The target was the C-type lectin domain-containing protein from Plectus sambesii.

Target sequence: MRCLSIILSLFLVVSTSSQECPDGWRSSEVVSNKCYYVSAQKKIWFDAEEFCTNAQPNAHLISITSAFENDNVEAVVISTPSVSVCDQIWIGGKDFVMDGNFTWTDGRPWIYASWDAGQPDPNQRCVSSMARTTGQWKTESCGFENCFICEMYRGGSSTEFSRN

Starting minibinder sequence: NEELDKEEKKEIFDASFKLYRKLKARAEKDPKFSIKDKKFWQKLFDKAFKELQKIVEKYKKLKKAAQ

Predicted complex (target, then binder):
């Protein structure tokens, strides 16, 4: 009876407290506790962000805060055949007021960018990545329909909360 | 180079989502809108964001004058 309860408790703990990403999400190789979701469902930038925030707690369009993370994201996107229909992939960067100060939807600091030559375009407000090819970023009309990539953090808000 | 603070940028972001949802709802009620008219969407968003930029610039001027 006690051994069965311990085994059942260990099974429930493993099943309910897994450090793995949710089904369809890929673990980051660069940022511990971070998961990525790549979608081939083309959406305009606002719908893509809304999809991400509804998909998982504290999820957003991806922020990318280092060159190592940018390379990992490129690898994840390349290994997702369904997004081969998209030349660009929405990420969480935006500058809606066109003041040159981009911000991430998840509120992380803007400390890294991988702008393509001649980017950002001073007339565009939403950020996409050519993650299947160069990994470089461009701005694009927020009304353009793209594939996109979401982020979330394993361990949820409590882990991120305590690290603040 | 007058910077908006984090709270002001969040208010603009939220207003942009509200504007987007209104434009989307109107467009979805128009049976001619569909996927065939993606350039109309792009033009509509670009125009709306240009007007938002004008409002923000006016706000920055009023904010500075109030100092």

All structures and outcomes here were computed predictions, and none was tested by experiment.

The first mutant changed the binder's S to D at position 16 and F to Y at position 45. Predicted affinity fell relative to the starting design, which remained the running best. In the binder's first helix, S16 had sat against the target's F46 and F96, while F45 in the second helix had rested on target I44 and G143. The mutant could not be placed reliably. Burying a carboxylate against aromatic rings is usually costly, which made D16 a plausible culprit, though neither mutation was tested alone.

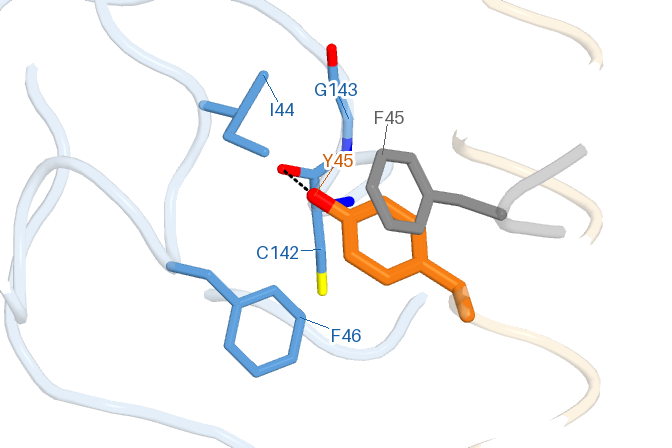
F to Y at position 45 near target I44, F46, C142 and G143, with the old side chain gray, the new one orange and target residues blue. Here and below, any dashes link polar atoms that lie close in one sampled model; the text follows the consensus of the predictions, so the two can differ.

Q to L at position 42 came with Q to W at position 53. Next to the running best, this mutant was predicted to bind worse. Both glutamines lay in the second helix, Q42 grazing target G143 and F144, and Q53 grazing target V97, M98 and R125. No dependable binding mode emerged, and such faint original contacts did little to explain why.

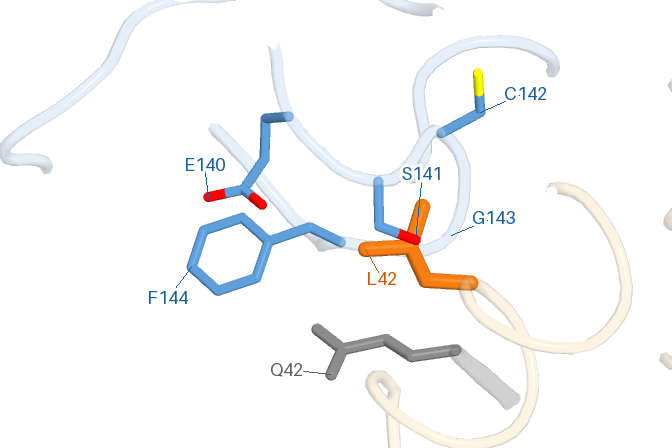
Q to L at position 42, overlaid on the earlier pose, near target S141, G143 and F144.

S to W at position 16 and R to A at position 21 left a weaker predicted binder, with no settled position on the target. Tryptophan may have been too large for the space S16 occupied beside target F46 and F96. Alanine, meanwhile, could not keep the salt bridge from the binder's R21 to target E50.

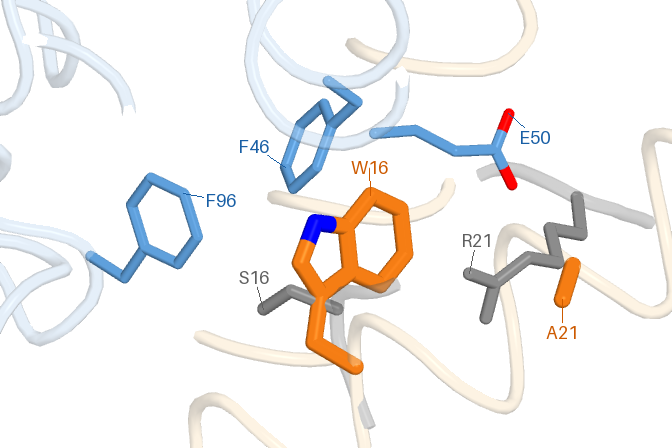
S to W at position 16 and R to A at position 21, with target F46, E50 and F96.

Bearing F to K at position 13 and F to Y at position 49, the binder was expected to bind about as strongly as before, and the running best stood. In the first helix, F13 had contacted target W45, K94, F96 and T105; lysine kept F96 and hydrogen-bonded to the T105 backbone. In the second, F49 had contacted target F46, F96, R125 and C142, whereas tyrosine lay against M98 and R125. The binder's F17 gained target F96, but its K9 lost its bonds to target D99 and N101. Gains and losses seemed to cancel.

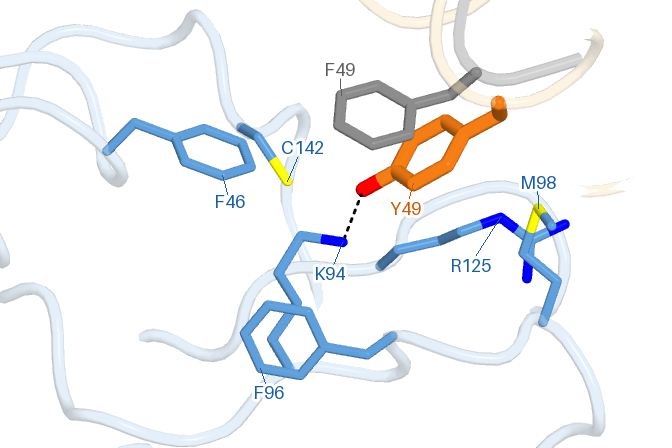
F to Y at position 49 among target F46, F96, M98, R125 and C142.

After F to Y at position 45 and V to W at position 56, modelled affinity dropped below that of the running best. The binder's F45 had lain on target I44 and G143, and its V56, farther along the second helix, on target V97. The mutant's placement was uncertain. A bulky indole could have crowded V97, but the tyrosine's share was unknown.

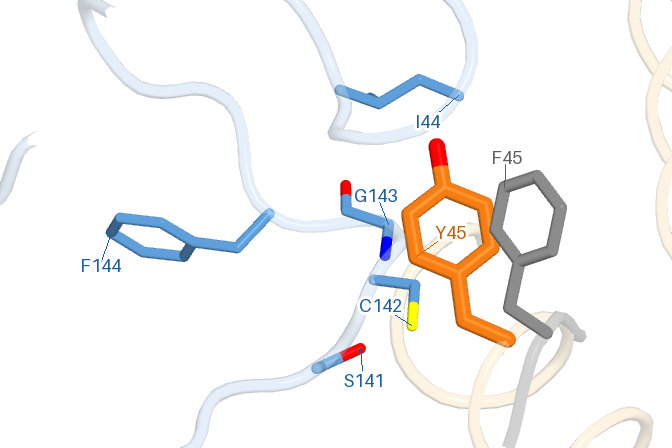
F to Y at position 45, overlaid on the earlier pose, near target I44, C142 and G143.

With E to V at position 3 and K to Q at position 9, the mutant was predicted to bind about as well as the running best, which was retained. The binder's E3, in the opening loop, had only brushed target N101, and valine made no lasting contact. Glutamine in the first helix gave up K9's salt bridge to target D99 and hydrogen bond to the N101 backbone, merely skimming T103. Those bonds therefore appeared dispensable, as exposed polar contacts often are.

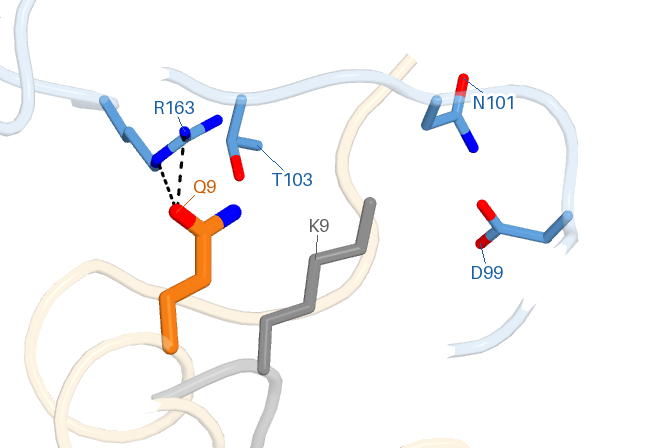
K to Q at position 9 beside target D99, N101 and T103.

L to M at position 4 together with F to L at position 49 weakened predicted binding, and no convincing complex formed. The binder's L4 had reached from the opening loop to target V97, and its F49 had nestled among target F46, F96, R125 and C142. Both replacements were hydrophobic, so that property alone evidently did not suffice.

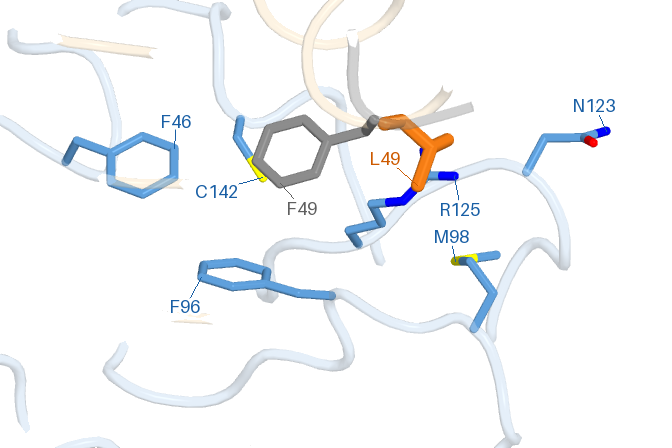
F to L at position 49, overlaid on the earlier pose, near target F46, F96, R125 and C142.

Carrying E to D at position 3 and K to A at position 9, the binder was computed to hold the target less strongly, and its pose was unresolved. Alanine could not make K9's bonds to target D99 and N101, but glutamine had shed them without evident cost, and E3 had hardly met the target. The contacts did not account for this result.

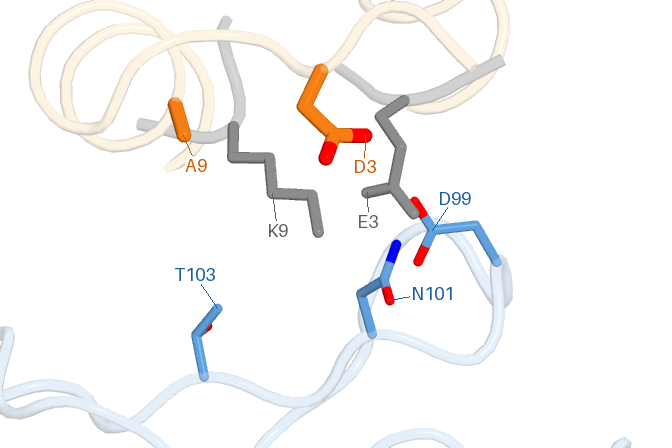
K to A at position 9 and E to D at position 3, with target D99, N101 and T103.

Following K to L at position 38 and D to S at position 46, predicted affinity decreased against the running best. In the binder's second helix, K38 had only skirted target E145, and D46 had made no persistent contact. The mutant found no reliable placement, and the old contacts offered no clear reason.

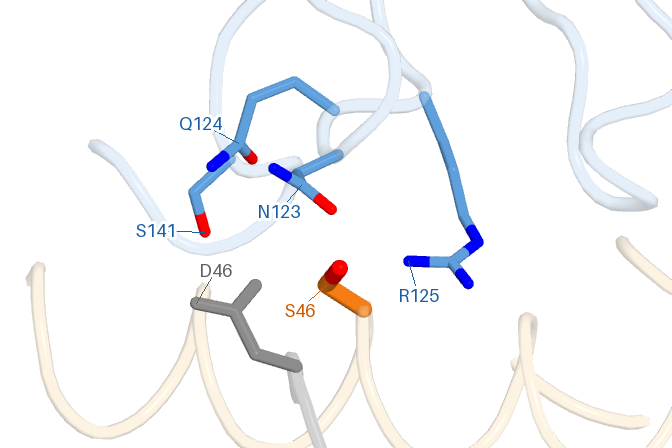
D to S at position 46, overlaid on the earlier pose, near target N123, R125 and S141.

L to H at position 4 and Y to S at position 20 gave a mutant modelled to bind worse than the running best, without a trustworthy pose. In the first helix, Y20 had laid its ring on target I44 and F46 and hydrogen-bonded to D47. Serine was probably too short for either job, while histidine offered target V97 a more polar partner than L4 had.

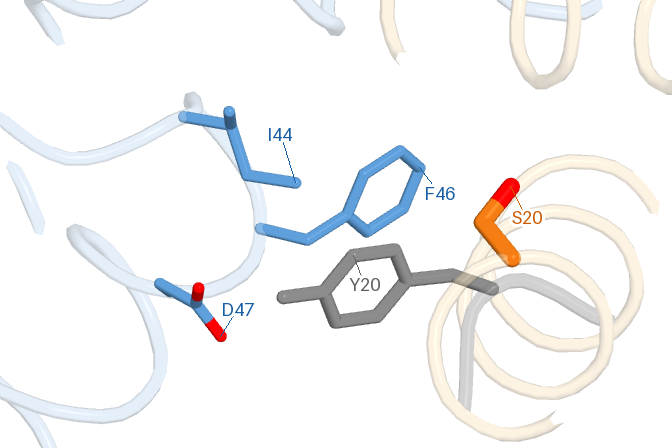
Y to S at position 20, overlaid on the earlier pose, near target I44, F46 and D47.

K to H at position 38 and F to E at position 49 made the design a stronger predicted binder, and it became the running best. Histidine settled against target F144. Glutamate gave up F49's contacts with target F46, F96 and C142, lying instead against M98 and R125 and forming a salt bridge with the arginine. The binder shifted: its F17 gained target F96, its W41 met G143, and its Q42 hydrogen-bonded to S141. Its K9 lost the bonds to target D99 and N101, and its F13 left target W45. Charge pairing with R125 was an attractive explanation, although the histidine and the shift may also have contributed.

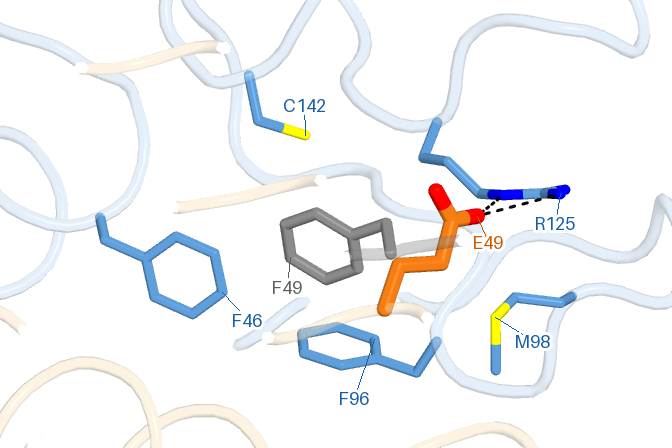
F to E at position 49 among target F46, F96, M98, R125 and C142.

With I to E at position 12 and E to W at position 49, the binder was predicted to bind far less strongly than the new running best. In the first helix, I12 had covered target F96 and V97, an unwelcoming surface for a charge. Tryptophan could not reproduce the salt bridge from the binder's E49 to target R125. Either change might have explained why no credible pose remained.

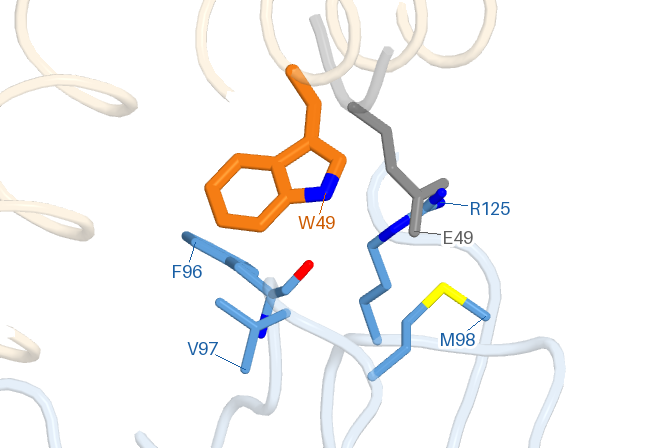
E to W at position 49 near target F96, V97, M98 and R125.

Upon F to Y at position 45 and E to Y at position 49, computed affinity fell far below that of the running best, and the binding mode was undefined. The binder's F45 had by now been contacting target I44, F46, C142 and G143. As in the previous mutant, an aromatic ring replaced the acid paired with target R125, hinting that this pose depended on the salt bridge.

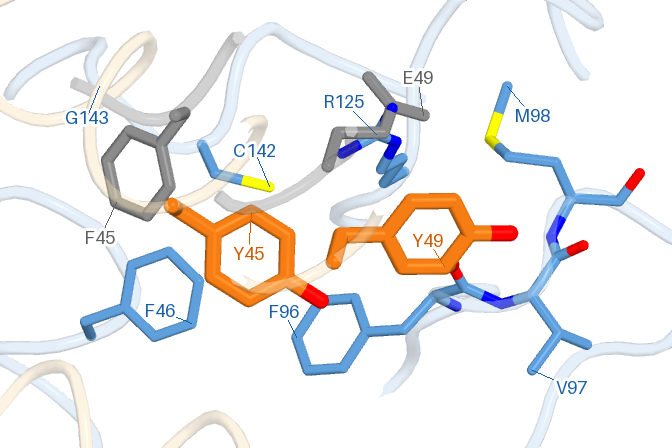
F to Y at position 45 and E to Y at position 49, with target F46, M98, R125, C142 and G143.

The mutant with Y to F at position 20 and K to Q at position 36 was expected to bind worse than the running best, and could not be docked with confidence. Phenylalanine retained a ring but lacked the hydroxyl for bonding to target D47. Glutamine removed the charge with which K36, in the loop between the binder's helices, had paired with target E145. Either loss could have mattered.

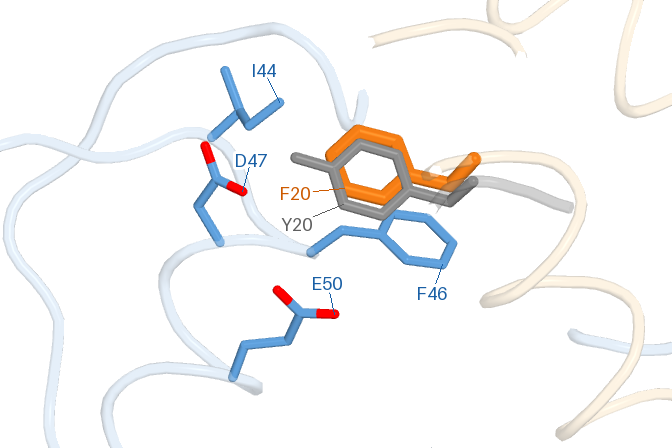
Y to F at position 20 beside target I44, F46 and D47.

F to K at position 13 and F to Y at position 45 produced a far stronger predicted binder, which became the running best. Lysine kept F13's contact with target F96 and hydrogen-bonded to the T105 backbone, probably using its carbon chain for the former and its amine for the latter. Tyrosine stayed on target F46, C142 and G143 but left I44. The binder's Y20 gained packing against target D47, and its W41 moved from G143 to E145. Its H38 left target F144, and its E49 retained only the salt bridge to R125. Both mutations had appeared earlier without benefit, so their value seemed to depend on the surrounding sequence.

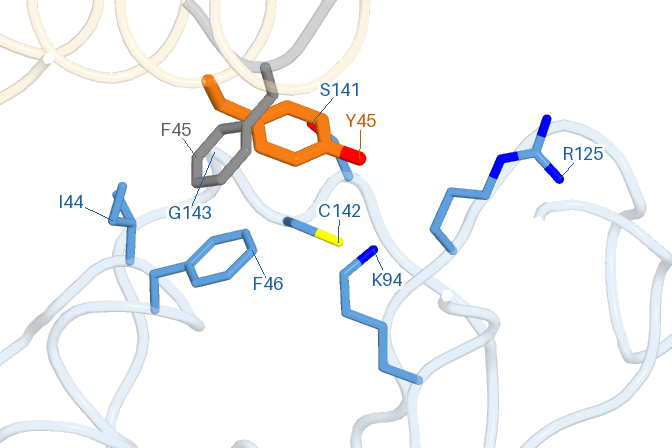
F to Y at position 45 near target I44, F46, C142 and G143.

Bearing K to Y at position 13 and Q to E at position 42, the binder was modelled to bind far less strongly than this running best. Tyrosine touched target E49, F96 and T105, hydrogen-bonding to that glutamate instead of the T105 backbone. The binder's new E42 lost the hydrogen bond to target S141. The pose moved, and although the binder's I12, F17 and W41 gained target F96, E50 and G143 respectively, its L4, K9 and I12 all left V97. The new contacts apparently did not repay those losses.

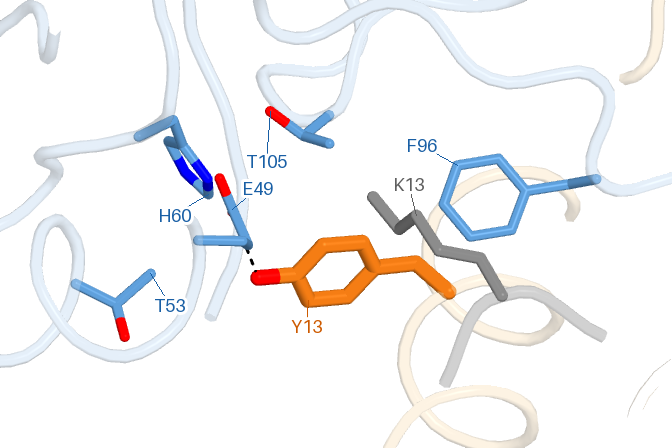
K to Y at position 13 near target E49, F96 and T105.

After K to M at position 9 and F to H at position 17, predicted affinity was far lower than for the running best. Methionine lay on target V97 just as lysine had. In the first helix, however, histidine kept only target F46 and E49, losing F17's contacts with W45 and F96. The binder's Y45 also left target G143, while its K13 gained a hydrogen bond to the target's W104 backbone. The smaller, more polar ring at 17 seemed the likelier cause.

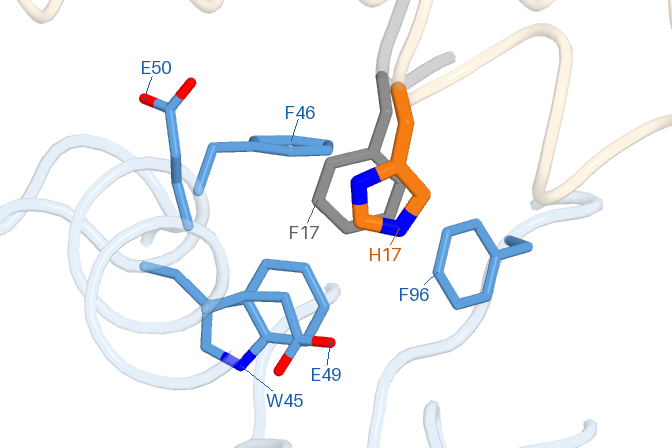
F to H at position 17 among target W45, F46, E49 and F96.

Next to the running best, the mutant with E to Y at position 49 and L to A at position 52 was predicted to bind far worse, with no clear pose. The binder again lost the acid that paired with target R125, and alanine shortened the second-helix side chain that had lain on target M98. Every replacement of the binder's E49 had fared badly, though always alongside another mutation.

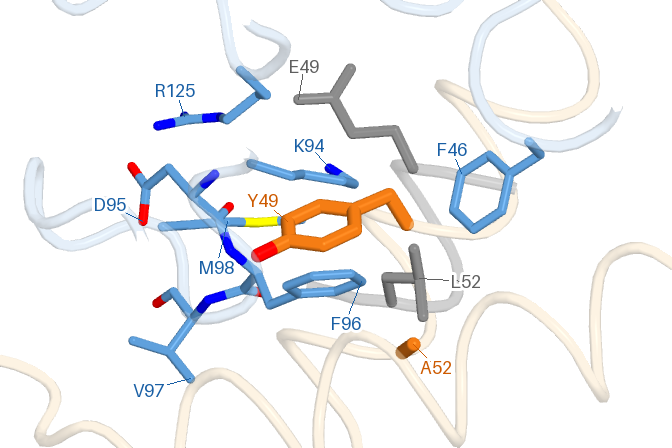
E to Y at position 49 and L to A at position 52, overlaid on the earlier pose, near target F96, M98 and R125.

L to K at position 4 and R to K at position 21 left a far weaker predicted binder than the running best. The binder's K4 no longer held target V97, and its K21 scarcely reached target E50, where arginine had both packed and formed a salt bridge. Keeping the positive charge had not preserved that contact, perhaps because lysine is shorter and has fewer hydrogen-bond donors.

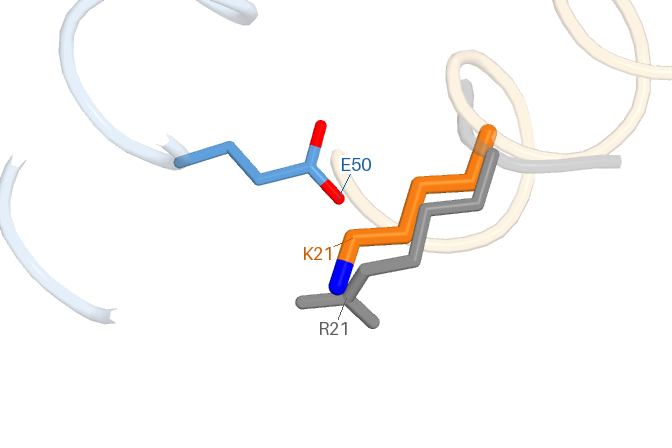
R to K at position 21 beside target E50.

The best design overall carried F to K at position 13, K to H at position 38, F to Y at position 45 and F to E at position 49. It was predicted to bind far better than the starting design, with a confidently modelled interface.

Its sequence: NEELDKEEKKEIKDASFKLYRKLKARAEKDPKFSIKDHKFWQKLYDKAEKELQKIVEKYKKLKKAAQ

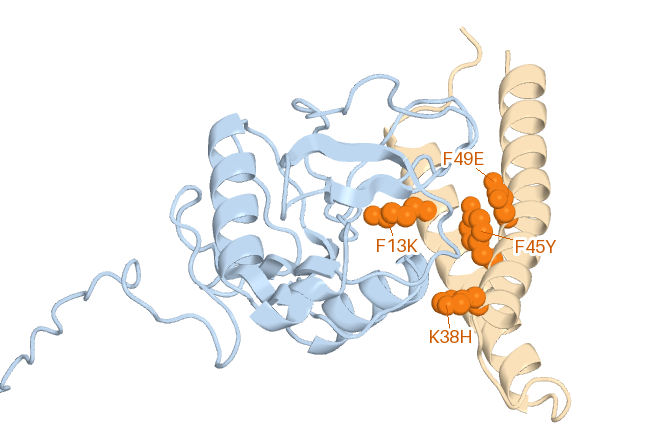
The final complex, with the target pale blue, the binder pale orange and the side chains that differ from the start as orange spheres.

The predictions favored a binder that covered the target's hydrophobic residues with well-fitted side chains. Target F46 and F96 took a small residue at binder position 16 and phenylalanine at 17, with tyrosines at 20 and 45 also on F46. Target V97 was met by the binder's L4, I12, V56 and the carbon chain of K9, and target M98 by its L52 and Q53.

Around that patch, the predictions favored matched polar partners: an acid at binder position 49 for target R125, arginine at 21 for E50, Y20 and K24 for D47, lysine at 13 for the T105 backbone, Q42 for S141 and W41 for E145. They disfavored mutants that put acids at 12 or 16, tryptophan at 16 or 56, or histidine at 17, and those that replaced L4, Y20 or R21 or exchanged the acid at 49 for an aromatic ring. Because every mutant carried paired mutations, these preferences for single positions remained inferences.